Design review of a minibinder against LolD

The target is the lipoprotein-releasing system ATP-binding protein LolD: MSDVAPPKRTKRRVAQLDAADTAARPETATAQIVARDLCKTYVMGGSAVHALQDVNLEIAAGEYVAVTGQSGSGKSTFMNLIGALDQPTSGTLTVDGADLGKLSTNALAQYRNEKIGFVFQTFNLLPRTSALDNVALPLLYAQDTGDAKARARVSLERVGLAERAAHEPSALSGGQQQRVAIARALVNAPKILLADEPTGALDSKTTEEIIALFEDLNESGITVIIVTHELDIAARAKRQITFQDGRVVEDRS

The starting design is a 66-residue minibinder: MKSFSFSMYEELRYIFDIALYKVKSYEKLIRVLNKIIKIFKENDIEGVEEFEKLKQEIEEEHKKKQ

The predicted pose of the binder on its target:
Amino acid sequence: MSDVAPPKRTKRRVAQLDAADTAARPETATAQIVARDLCKTYVMGGSAVHALQDVNLEIAAGEYVAVTGQSGSGKSTFMNLIGALDQPTSGTLTVDGADLGKLSTNALAQYRNEKIGFVFQTFNLLPRTSALDNVALPLLYAQDTGDAKARARVSLERVGLAERAAHEPSALSGGQQQRVAIARALVNAPKILLADEPTGALDSKTTEEIIALFEDLNESGITVIIVTHELDIAARAKRQITFQDGRVVEDRS
Amino acid sequence: MKSFSFSMYEELRYIFDIALYKVKSYEKLIRVLNKIIKIFKENDIEGVEEFEKLKQEIEEEHKKKQ
Repeated sequence: MSDVAPPKRTKRRVAQLDAADTAARPETATAQIVARDLCKTYVMGGSAVHALQDVNLEIAAGEYVAVTGQSGSGKSTFMNLIGALDQPTSGTLTVDGADLGKLSTNALAQYRNEKIGFVFQTFNLLPRTSALDNVALPLLYAQDTGDAKARARVSLERVGLAERAAHEPSALSGGQQQRVAIARALVNAPKILLADEPTGALDSKTTEEIIALFEDLNESGITVIIVTHELDIAARAKRQITFQDGRVVEDRS
Repeated sequence: MKSFSFSMYEELRYIFDIALYKVKSYEKLIRVLNKIIKIFKENDIEGVEEFEKLKQEIEEEHKKKQ
């Protein structure tokens, strides 16, 4: 009785990618994100949900990666672990040499602030607050508000919105609001930009502009990881990692 | 809806956690909390009561140390 035959193409492809990944790594690429036997299990009233199962992968600094999969595939769980919004159940997740599973609550907060820029599908801009002040929100701890505003202005210039700094979100298009959110994610000079469906609410023309911005940011040296279900967006990335049932089933360049 | 307000709360909570790490003095911490509370009130963001409660707890802890 054979209920399920493993798909031959998927099995061979994963095995070939493991070998090619080892052989094709550049001599200067030090793995920035390293997952080893990474597992995440949620226990809900005595039932277990194995959201990630033995994930093994490496992402080098400066990569441009699309993470794909169906709802419930584990792609969002993987992003949440890299973003330190959750912790692994077993295995290890190391970012820039730091084992995230061993960090204290305070060290995780520092990691998120210094390493990670978050771009969510919704813009989450303060509606009665200028673009400049929205971008400056991560700098609320700063004593010199003039310095914080100067840093925020530089970040707005990076996304092409310097002339809109005084505008509130009601005076901005959806694409401009997303650029403000990206500028806010950039203001602490993160090493990794995590984007969760960043174009899901945008029309096709505006989507092209936002993806081009991510490509430019990646070309400047930032590691970009986009979670998306949109195949044309995933095709723009230099690497695509596909999750299914908590496992990596494809990893192609 | 509740998910949009919750997302804004989570983002400001993230910034507050950083402020706790970055700021060691009682006076600077209260200033950052006051800025956060003002932002919530000016923008009618749900959840300001949680930060007001936290501020009160910090103030009470500080009084016990004096």

The site centers on a hydrophobic patch of LolD that includes L125, L126, L137, P138, L140 and Y141. Around it lie the polar Q110, N113 and N124 and the charged R112, R128 and R184. The binder's first helix lies across this surface, while its second helix reaches the target's L126, R128 and L140. All structures and binding effects described here are computational predictions, with no experimental measurement behind them. Each design is made from the working design, the best so far, and compared with it.

Design 1 changes A to K at position 19, in the first helix, and I to Y at position 45, in a loop. The pair is computed to be strongly unfavorable and is dropped. A19 only grazes target Y141, as I45 does target L126, and the variant has no reliable binding pose. Larger, more polar side chains may fit poorly beside these hydrophobic residues, but either mutation could be responsible.

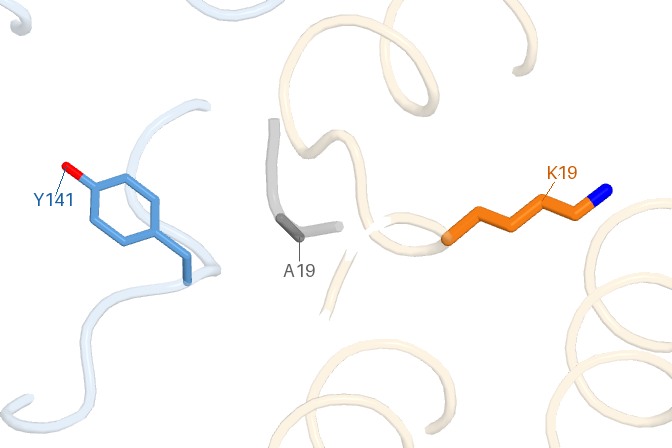
A to K at position 19 near target Y141, with the variant laid onto the earlier pose; the old side chain is gray, the new one orange and target residues blue. Dashes in these pictures mark polar contacts in a single prediction; the description keeps to bonds found in a majority of the models.

Design 2 changes S to L at loop position 7 and K to Q at position 28, in the second helix. Predicted binding is essentially unchanged, and neither is kept. L7 makes fuller contact with target N124 than serine does, to no evident benefit, while Q28 rests against target Q143 as the lysine does.

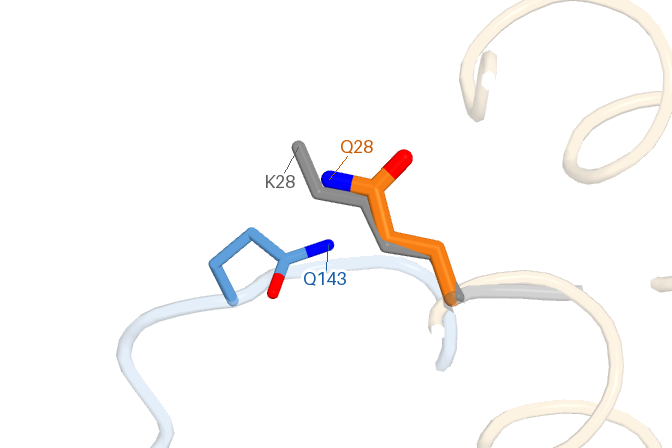
K to Q at position 28, beside target Q143.

Design 3 makes two mutations in the first helix, L to F at position 12 and Y to P at position 21. Together they are predicted to weaken binding, so the starting design stays. L12 lies against target L137, and Y21 meets target N106 and hydrogen-bonds to Q110. The variant cannot be placed with confidence. Proline may disrupt the helix, or phenylalanine may crowd the interface.

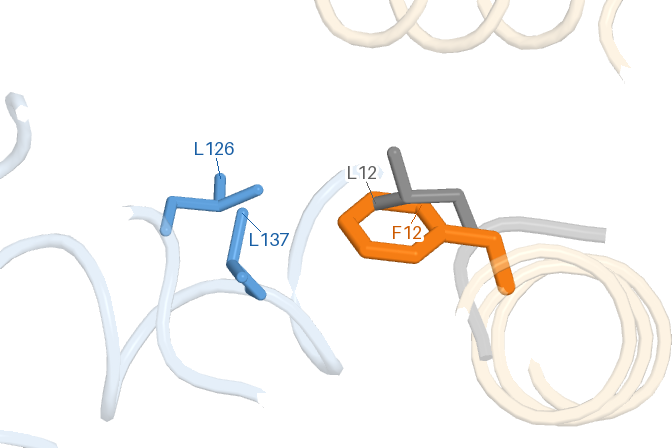
L to F at position 12, with target L126 and L137.

Design 4 changes K to F at position 2, in the N-terminal loop, and E to Y at position 11, in the first helix. This is computed to be favorable and becomes the working design. K2 has no lasting partner, whereas F2 reaches target Y42, V49 and A51. Y11 gives up the glutamate's salt bridge to target R184, but hydrogen-bonds to that arginine and lies against both it and L137. Binder I18 loses target A109. Added nonpolar contact plausibly explains the gain, though the credit cannot be divided between the rings.

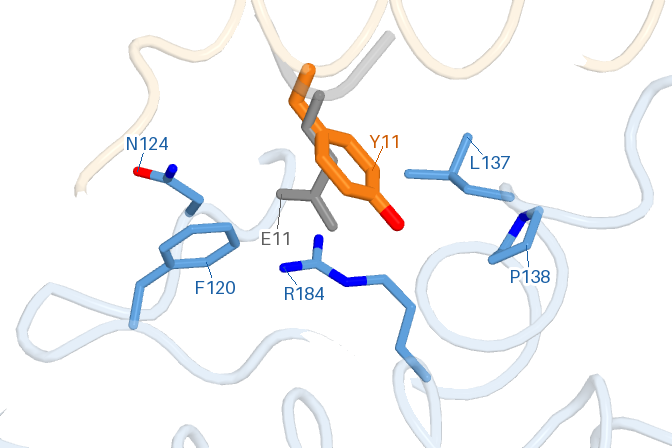
E to Y at position 11, among target F120, N124, L137, P138 and R184.

Design 5 changes K to L at position 22, in the first helix. It is predicted to strengthen binding and is carried forward. The lysine leans on target Y141, and leucine keeps that contact while adding Q110 and N113. A branched, uncharged side chain probably fills the space between them better. Other contacts shift too: binder A19 gains target L140, for example, while binder I18 loses Y141.

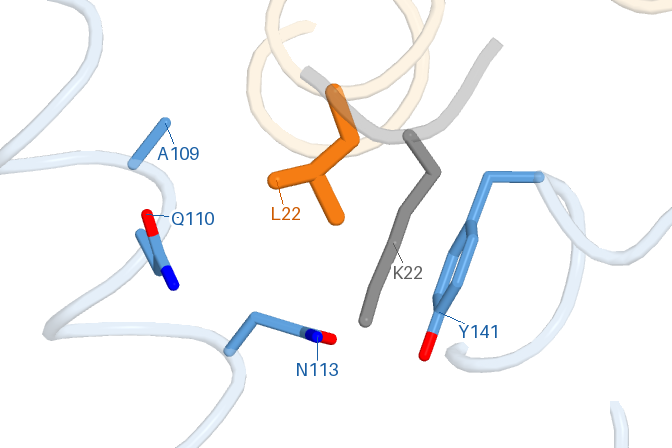
K to L at position 22, with target A109, Q110, N113 and Y141.

Design 6 changes D to H at position 17 and Y to G at position 21, both in the first helix. The combination is computed to be favorable, and both join the working design. D17 has no stable contact, and H17 only brushes target A109. Y21, by now resting on target T105 and A109, gives way to a glycine that skims N106 and A109. These contacts do not explain the gain, though the tyrosine appears dispensable.

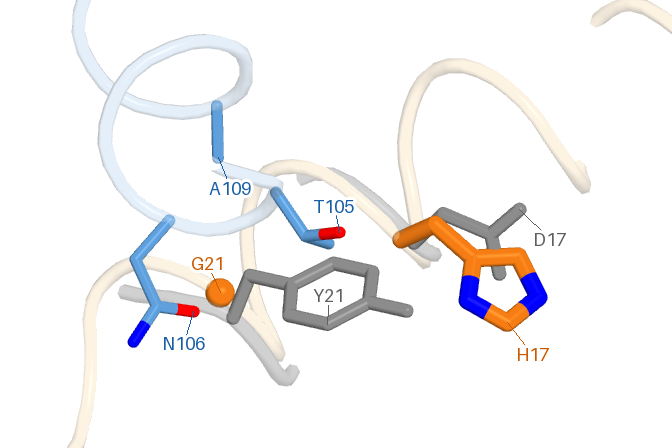
Y to G at position 21 and D to H at position 17, near target T105, N106 and A109.

Design 7 changes S to H at position 3, in the N-terminal loop. The effect is computed to be neutral, and serine stays. Neither side chain holds a contact with LolD, which likely explains the indifference.

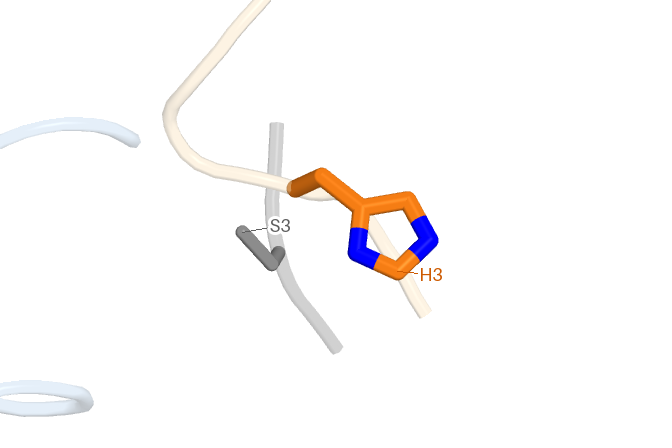
S to H at position 3, with no target residue near enough to draw.

Design 8 changes M to A at position 8 and I to Q at position 18, both in the first helix. It is predicted to weaken binding and is set aside. M8 spans target N124, L125 and L126, with a backbone hydrogen bond to N124, while alanine keeps only a nonbonded contact with N124. Q18 retains the isoleucine's neighbors, target R112 and N113, and adds A109. Binder F6 also loses its backbone hydrogen bond to target T122. Lost cover over the leucines is a plausible cause, but the polar glutamine may contribute.

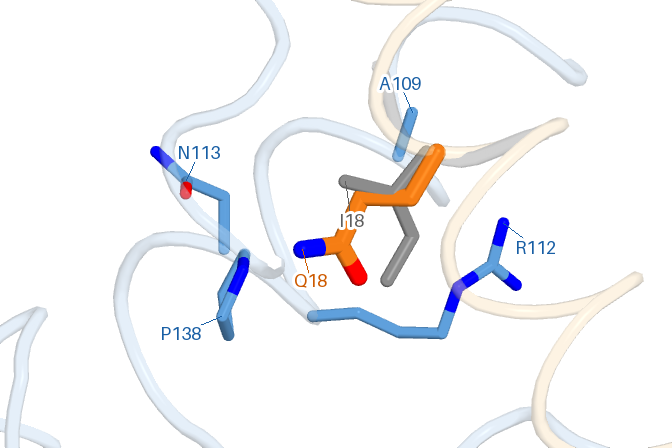
I to Q at position 18, with target A109, R112, N113 and P138.

Design 9 changes Y to F at position 11. Predicted binding holds about level, and tyrosine remains. Phenylalanine sits against the same target F120, N124 and R184 but cannot make the hydroxyl's hydrogen bond to R184. This suggests that the ring matters more here than the bond.

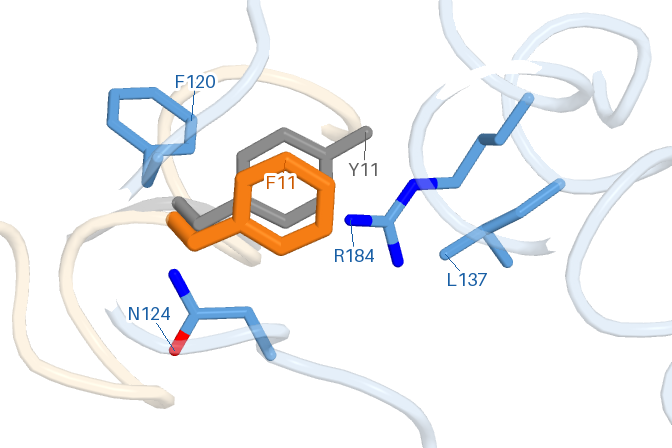
Y to F at position 11, among target F120, N124, L137 and R184.

Design 10 changes I to M at position 30, in the second helix, and D to G at loop position 44. The pair is computed to be neutral and is not adopted. Position 30 is off the interface with either residue. Glycine removes the salt bridge from D44 to target R128, which seems to contribute little, although shifting contacts elsewhere could mask a cost.

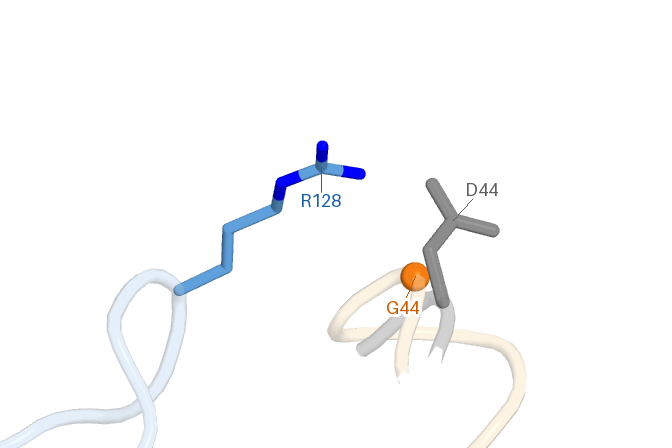
D to G at position 44, beside target R128.

Design 11 changes S to N at position 5, in the N-terminal loop. No appreciable change in binding is predicted, so the working design stands. Serine has no regular partner, and asparagine only just reaches target D196, probably too lightly to matter.

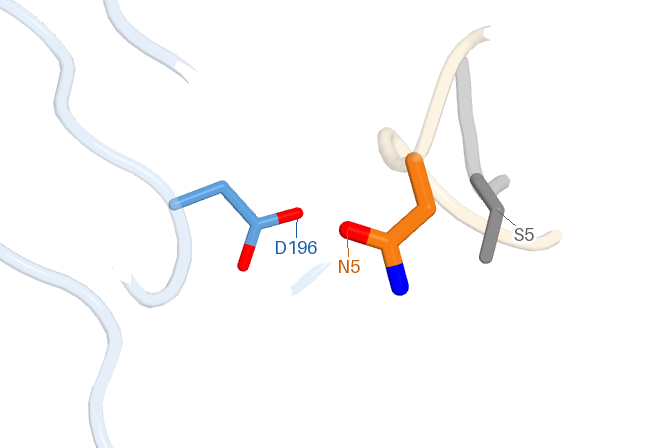
S to N at position 5, near target D196.

Design 12 changes F to Y at loop position 6 and E to D at position 42, in the second helix. These are computed to be neutral together and are left behind. Y6 keeps the phenylalanine's contact with target F120 but loses L85, and the backbone hydrogen bond moves from target T122 to N124. Either acid at position 42 is at the fringe of target R128. Both mutations are conservative, which fits the outcome.

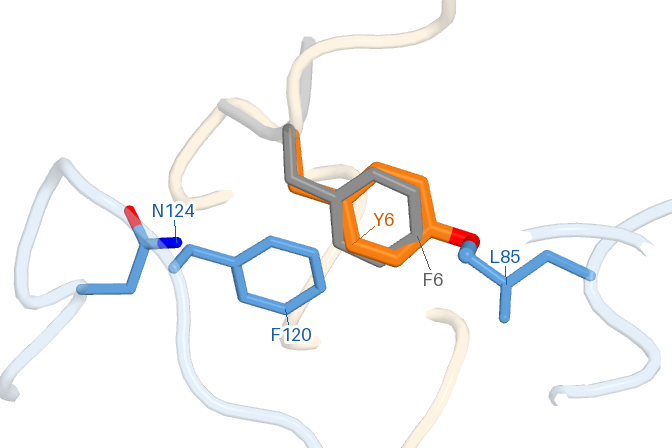
F to Y at position 6, with target L85, F120 and N124.

Design 13 changes V to I at loop position 23 and L to I at position 54, in the third helix. The result is computed to be unfavorable, and both are discarded. I23 presses more closely on target Y141 than valine does, and position 54 stays clear of LolD. Farther away, binder F6 and M8 lose their backbone hydrogen bonds to target T122 and N124. The same losses occur in the neutral design 10, so the contacts leave this result unexplained.

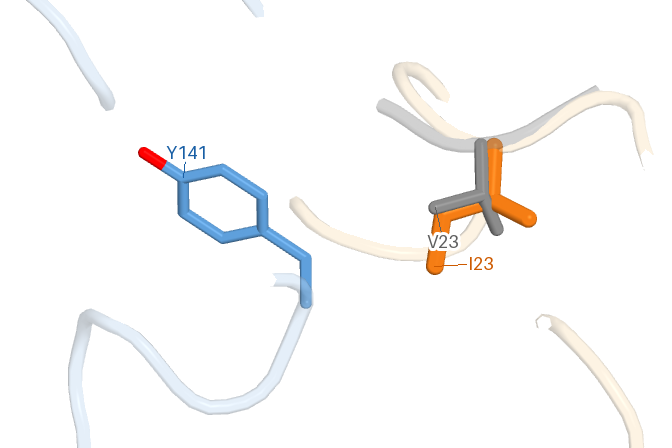
V to I at position 23, beside target Y141.

Design 14 changes K to Q at position 24 and D to S at position 44, both in loops. Binding is predicted to stay about the same, and neither is retained. The lysine's glancing contact with target N106 disappears, as does the salt bridge to target R128. As in design 10, that bridge looks expendable.

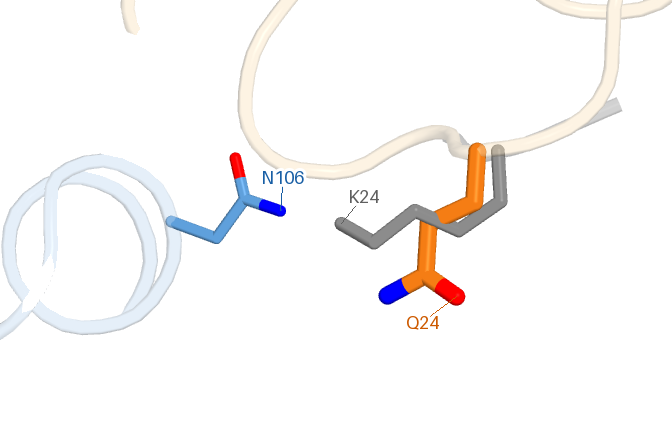
K to Q at position 24, near target N106.

Design 15 changes Y to S at position 14 and I to S at position 15, in the first helix. This is predicted to weaken binding greatly, and the working design is unchanged. Y14 lies against target L85, R112 and F118 and hydrogen-bonds to the backbone of G83, while S14 offers only a hydrogen bond to R112. I15 covers target L137 and P138, which S15 does not reach. The small polar side chains probably leave the center of the interface unfilled, though their separate costs are unknown.

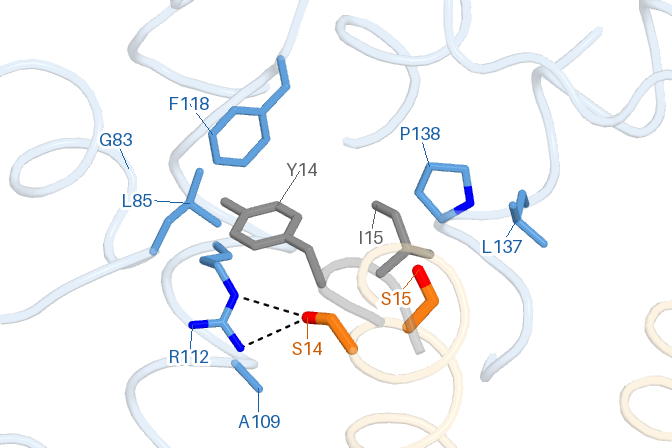
Y to S at position 14 and I to S at position 15, with target G83, L85, A109, R112, F118, L137 and P138.

The best overall is design 6, which carries F2, Y11, H17, G21 and L22. It has a confidently modelled interface and is predicted to bind far more strongly than the start.

Its sequence is: MFSFSFSMYEYLRYIFHIALGLVKSYEKLIRVLNKIIKIFKENDIEGVEEFEKLKQEIEEEHKKKQ

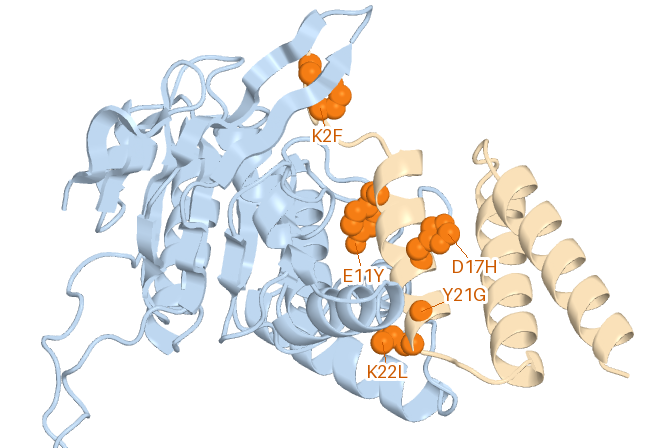
The final complex, with LolD in pale blue, the binder in pale orange and side chains that differ from the start as orange spheres.

Against LolD, the predictions favor a first helix that presents substantial hydrophobic and aromatic side chains. Binder Y14 and I15 matter most clearly, as a pair, covering target L85, F118, L137 and P138. Position 11 suits an aromatic ring beside target F120 and R184, with the hydroxyl optional. Leucine is favored over lysine at position 22, beside target Y141, and this gain is traced to a single mutation. Evidence from paired mutations also supports keeping M8 over target L125 and L126, I18 by R112 and N113, and F2 near Y42. Loop positions 3, 5 and 44 tolerate the substitutions tried, and the salt bridge to target R128 appears optional.

The predictions disfavor small or polar replacements along the helix's binding face. They also argue against combining K19 with Y45, F12 with P21, or I23 with I54, without showing which member of each pair does the harm.